# Design review: a minibinder against FAD assembly factor SdhE

The starting design was a 93-residue minibinder that sat with its first and fourth helices against a helical face of the target, FAD assembly factor SdhE from Bacillota.

Target sequence: MNQENTSFEKQKKLIARRNALKLFFVRFPDEDPIFLENLSTKQYEELFDLLLLGKNLEEIKKAILDIA

Starting design: SKEEKEIKEEIKEEFKQVVSMIIGIVAAADGDPPPEVHVDEKADALFAGDEAGFRAWVSERFTPSQADKMVDLSQAARAKAMFKLHDRIRALQ

All structures and effects on binding are a prediction model's estimates, presumably reasonable but not measured.

Binder helix 1 made largely nonpolar contacts: Val18, Ile22 and Ile25 gathered around target Leu52, Ile25 also met target Arg27, and Ala29 lay against target Val26. On helix 4, Leu73 rested on target Lys22 and Leu23, and Ala76 on target Asn19 and Phe48. Binder Asp72 formed a salt bridge with target Lys22, while binder Lys80 paired with target Asp49 and hydrogen-bonded to the backbone of target Glu45. All substitutions were made in the binder.

## Mutant 1: Asp72 to Gln

Changing Asp72 to Gln was predicted to be harmful. The aspartate had paired with target Lys22, and a neutral amide cannot form that salt bridge. This may explain the loss, but the mutant could not be placed reliably on the target, so its contacts were unknown.

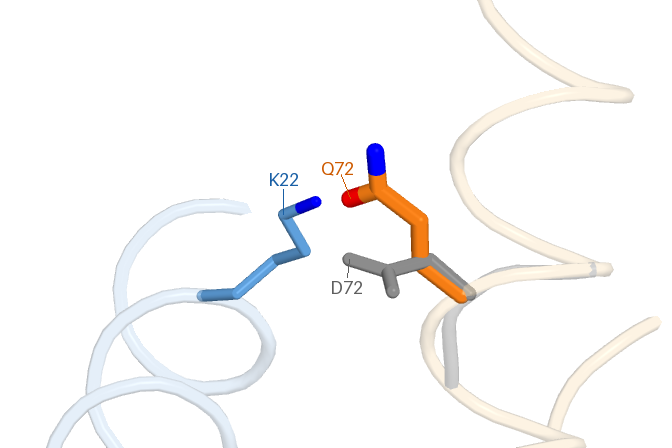
Asp72 to Gln, overlaid on the starting pose near target Lys22, with the old side chain gray, the new one orange and the target residue blue. Dashes in these pictures mark polar contacts in a single prediction; only those that persist from model to model count as bonds in the text.

## Mutant 2: Ser74 to Ala and Lys80 to His

Together, Ser74 to Ala and Lys80 to His were predicted to be neutral. Position 74 made no consistent contact either way. His80 lay against target Glu45 but lacked the lysine's salt bridge and hydrogen bond. Elsewhere, the backbone of binder Ala76 gained a hydrogen bond to target Asn19, and binder Phe83 reached target Ile15. Gains and losses may have cancelled, and the starting design remained the current lead.

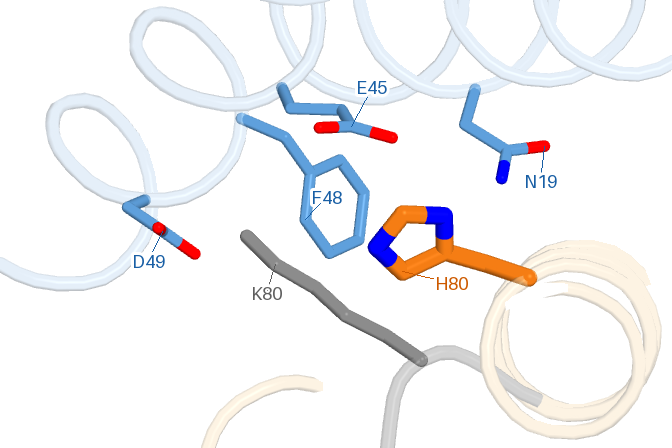
Lys80 to His, with target Asn19, Glu45, Phe48 and Asp49.

## Mutant 3: Met21 to Arg and Phe83 to Val

With Met21 to Arg and Phe83 to Val, the modelled interface improved. Methionine had only grazed target Leu52, whereas arginine settled against it, plausibly using the nonpolar stem of its side chain. Neither residue at position 83 engaged the target consistently. The substitutions were not separated, so neither could take the credit, and both passed into the current lead.

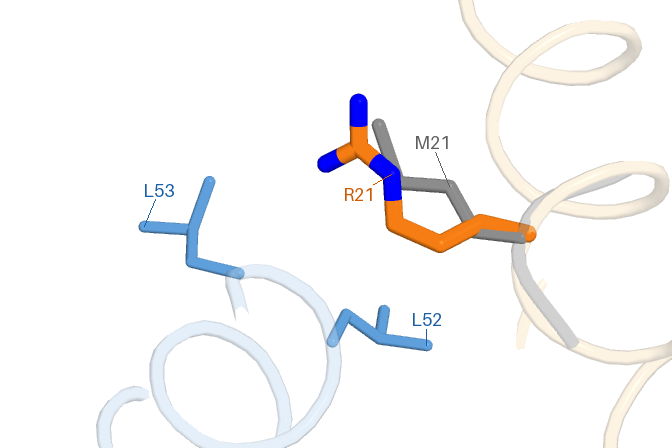
Met21 to Arg, beside target Leu52 and Leu53.

## Mutant 4: Val18 to Ser

Substituting Val18 to Ser gave stronger predicted binding, and this mutant became the current lead. Valine by now only brushed target Leu52, as did serine. The gains lay elsewhere, with binder Ile25 meeting target Leu23 and binder Ala76 meeting target Phe48. The smaller side chain may have let the helices settle differently.

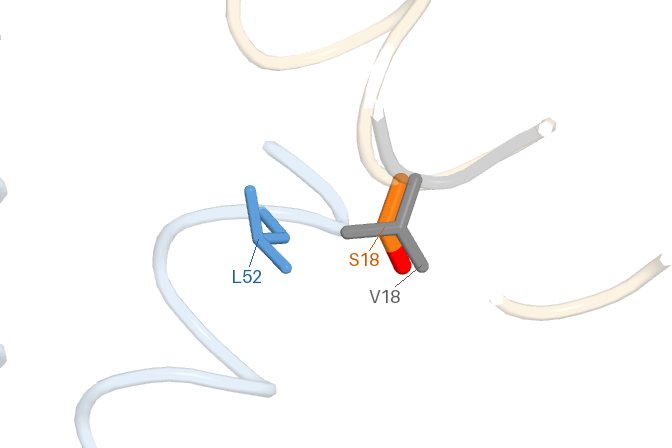
Val18 to Ser, beside target Leu52.

## Mutant 5: Ser18 to Arg and Ala29 to Glu

Combining Ser18 to Arg with Ala29 to Glu was predicted to be strongly deleterious. Yet Arg18 gained a salt bridge with target Asp49 and leaned on target Leu52, while Glu29 kept the alanine's contact with target Val26. These contacts did not account for the loss. Bulk at position 18 or a carboxylate against a hydrophobic valine could have been responsible, and neither substitution was kept.

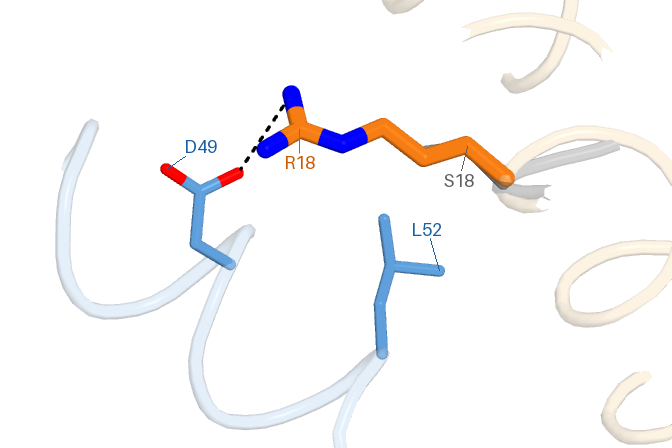
Ser18 to Arg, with target Asp49 and Leu52.

## Mutant 6: Val83 to Phe

Returning Val83 to Phe left predicted binding about the same. The ring reached target Phe8, whereas valine had no regular partner. That aromatic contact apparently added little in this setting, and the current lead kept valine.

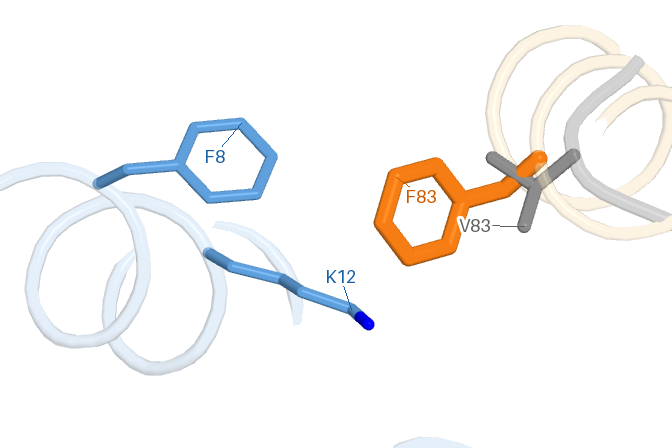
Val83 to Phe, near target Phe8 and Lys12.

## Mutant 7: Lys80 to His

On its own, Lys80 to His was predicted to be beneficial, and it joined the current lead. Histidine stayed against target Phe48, exchanged the salt bridge to target Asp49 for a hydrogen bond, and rested on target Glu45 instead of bonding to its backbone. Binder Leu73 gained target Val26 as binder Ala29 lost it, binder Val83 met target Lys12, and the backbone of binder Ala76 hydrogen-bonded to target Asn19.

The compact ring may have seated helix 4 more snugly. The neutral result in mutant 2 could have reflected either its accompanying Ser74 to Ala or its different residues at positions 18, 21 and 83.

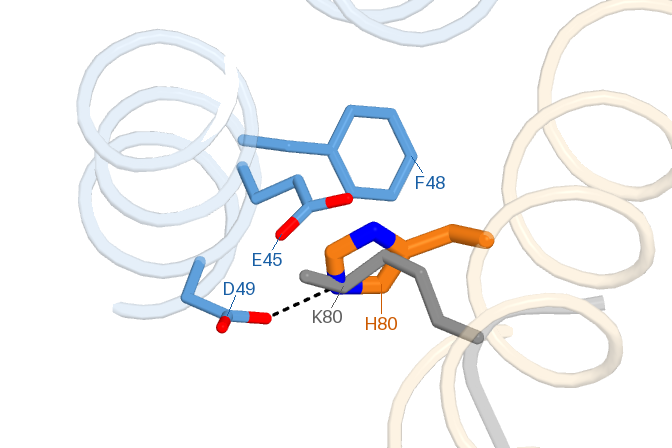
Lys80 to His, among target Glu45, Phe48 and Asp49.

## Mutant 8: His86 to Val

The His86 to Val substitution was predicted to be harmless but was not adopted. It removed a contact with target Phe8, while binder Ser18 came to rest on target Leu52. Either the histidine contributed little or the gain offset its loss.

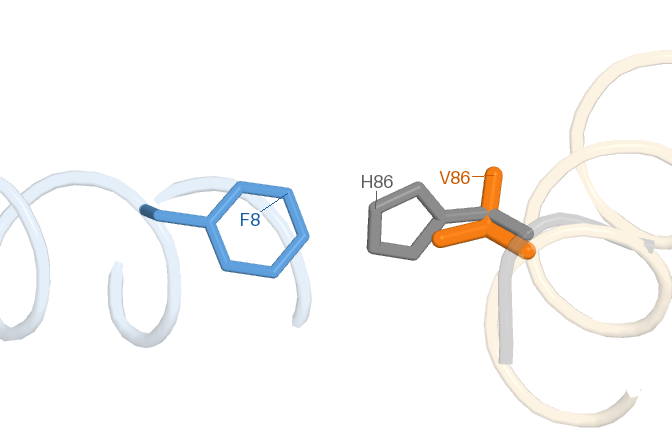
His86 to Val, near target Phe8.

## Mutant 9: Arg21 to Gln and Ile23 to Leu

Pairing Arg21 to Gln with Ile23 to Leu made little difference to predicted binding, so the current lead stood. Glutamine covered target Leu52 as arginine had, suggesting that this contact did not need a positive charge. Binder position 23 had no lasting contact in either form.

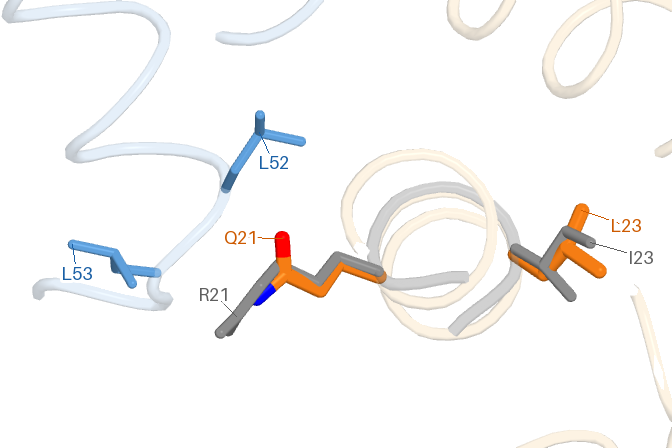
Arg21 to Gln and Ile23 to Leu, with target Leu52 and Leu53.

## Mutant 10: Asp72 to Glu

On changing Asp72 to Glu, the modelled interface deteriorated, so aspartate stayed. Glutamate preserved both the packing and the salt bridge with target Lys22, leaving no lost contact to blame. Since glutamine and glutamate are each a methylene longer than aspartate, side-chain length may have mattered here, and charge alone seemed insufficient.

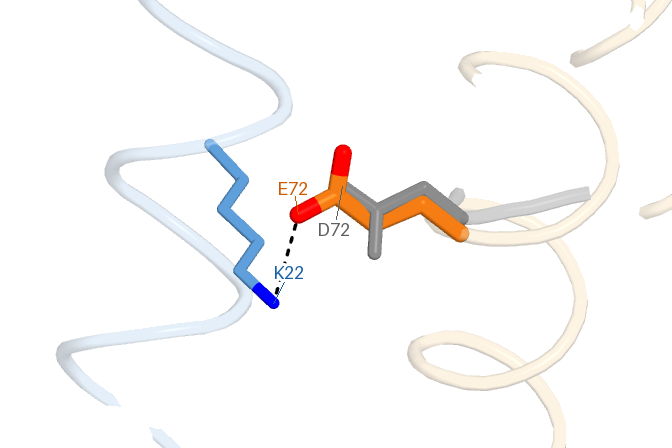
Asp72 to Glu, beside target Lys22.

## Mutant 11: Ala79 to Glu and Val83 to Phe

Ala79 to Glu together with Val83 to Phe was predicted to be helpful, and both entered the current lead. Alanine had scarcely reached target Ile15 and Asn19. Glutamate lay along the former, hydrogen-bonded to the latter and formed a salt bridge with target Arg18, putting both its stem and its carboxylate to use. Phe83 kept the valine's contact with target Lys12 and added target Phe8 and Ile15, while binder Ser18 closed onto target Leu52.

The neutral result for Phe83 in mutant 6 hinted at a role for Glu79, but that test preceded His80, so the gain could be assigned only to the pair.

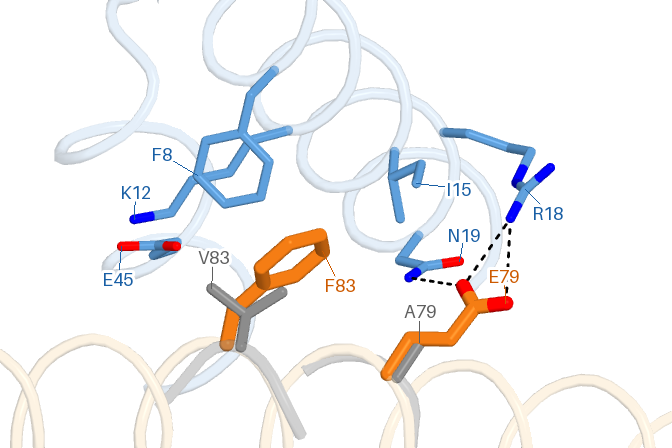
Ala79 to Glu and Val83 to Phe, with target Phe8, Lys12, Ile15, Arg18, Asn19 and Glu45.

## Mutant 12: Arg90 to Met

Changing Arg90 to Met was predicted to be neutral and was not carried forward. Arginine had made only glancing contact with target Glu9, and methionine found no stable partner. Any attraction between the opposite charges at this edge was probably minor.

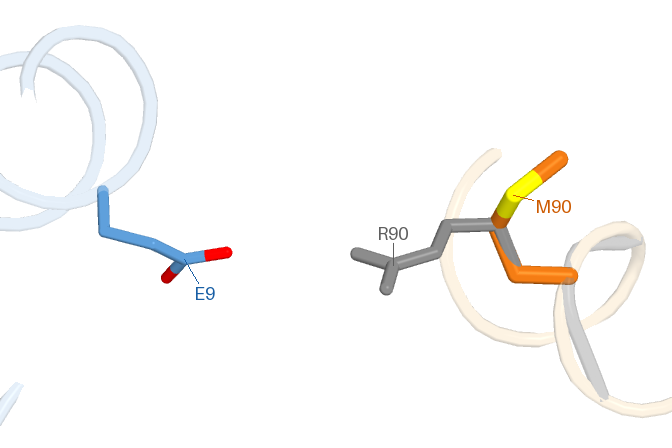
Arg90 to Met, near target Glu9.

## Mutant 13: Ser20 to Leu and Arg21 to Lys

With Ser20 to Leu and Arg21 to Lys, predicted binding held roughly level, leaving the current lead in place. Position 20 made no persistent contact, and lysine, also long-stemmed, took over the packing against target Leu52. Binder Ser18 eased off that leucine and binder Ala76 lost its hydrogen bond to target Asn19, at no evident cost.

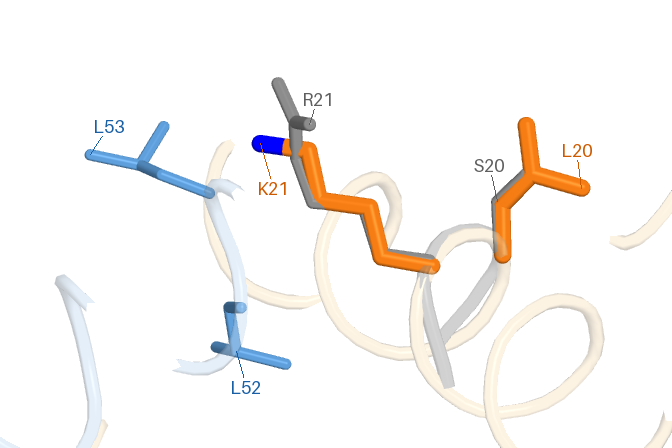
Ser20 to Leu and Arg21 to Lys, with target Leu52 and Leu53.

## Mutant 14: Arg21 to Ala and Glu79 to Asp

Shortening Arg21 to Ala and Glu79 to Asp was predicted to be harmless, though neither was kept. Ala21 only skimmed target Leu52, while Asp79 retained the contacts with target Ile15, Arg18 and Asn19. Binder Ala76 lost its backbone hydrogen bond, and binder Phe83 lost target Phe8. Either acid appeared to suit position 79, and a long side chain at position 21 seemed dispensable here.

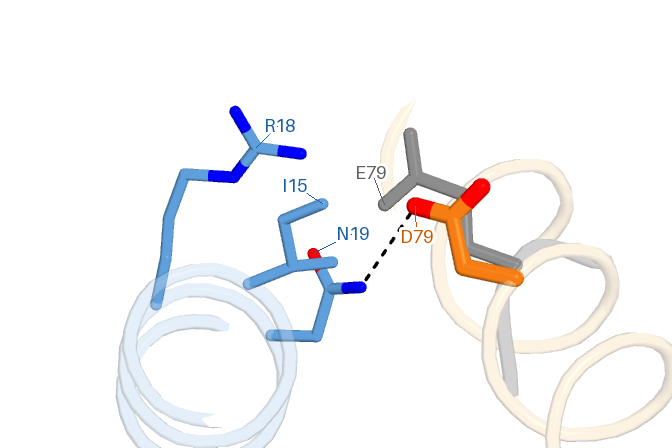
Glu79 to Asp, with target Ile15, Arg18 and Asn19.

## Mutant 15: Phe83 to Tyr

After Phe83 to Tyr, the modelled interface neither improved nor deteriorated appreciably. Both rings lay against target Phe8, Lys12 and Ile15, so the added hydroxyl seemed to be tolerated without benefit. The current lead kept phenylalanine.

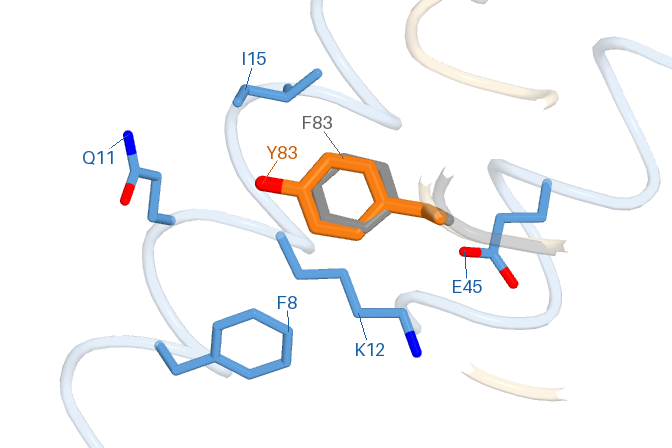
Phe83 to Tyr, with target Phe8, Gln11, Lys12, Ile15 and Glu45.

## Mutant 16: Glu36 to Lys and Arg90 to Gln

The combination of Glu36 to Lys and Arg90 to Gln was predicted to be neutral and was not retained. Position 36 lay in a binder loop and did not engage the target with either charge. Gln90 gave up the arginine's faint contact with target Glu9, echoing mutant 12.

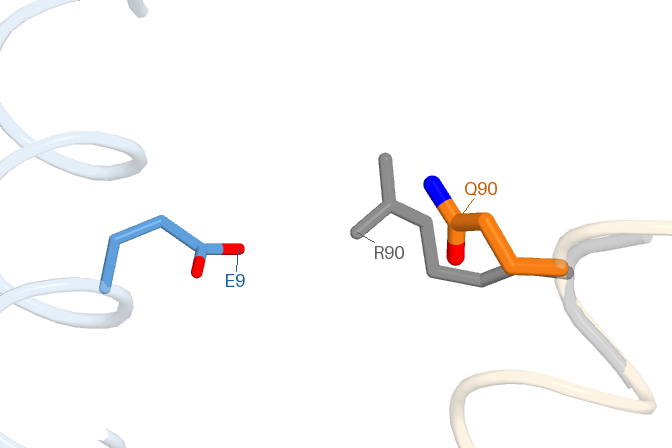
Arg90 to Gln, near target Glu9.

## The final design and what the target wants

The best design was mutant 11, with far stronger predicted binding than the start and a confidently modelled interface. It carried Val18 to Ser, Met21 to Arg, Ala79 to Glu and Lys80 to His, with position 83 back at its original phenylalanine.

Final design: SKEEKEIKEEIKEEFKQSVSRIIGIVAAADGDPPPEVHVDEKADALFAGDEAGFRAWVSERFTPSQADKMVDLSQAAREHAMFKLHDRIRALQ

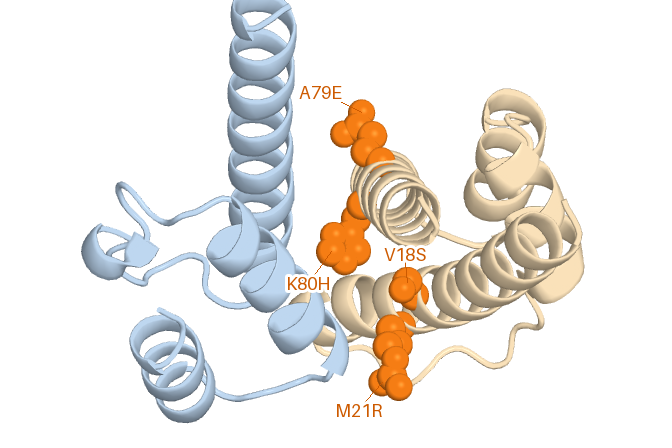
The final complex, with the target pale blue, the binder pale orange and the side chains that differ from the start as orange spheres.

The predictions favored an interface carried largely by binder helix 4. They preferred aspartate at position 72 opposite target Lys22 and, in the later background, histidine at 80 against target Glu45, Phe48 and Asp49. They also favored an acid at 79 facing target Arg18, combined with an aromatic ring at 83 against target Phe8, Lys12 and Ile15. Binder Leu73 and the small Ala76 and Ala77 supplied central packing, and binder Asp87 paired with target Lys12 despite lying near the like-charged target Glu45, though none of these was varied.

On helix 1, the unvaried Ile22 and Ile25 provided hydrophobic cover for target Leu52, with Ile25 extending to target Leu23 and Arg27. The predictions favored a small serine at binder position 18, while positions 21, 86 and 90 were permissive. They argued against lengthening Asp72, even with its charge preserved, and most strongly against combining Arg18 with Glu29, despite the salt bridge that mutant added.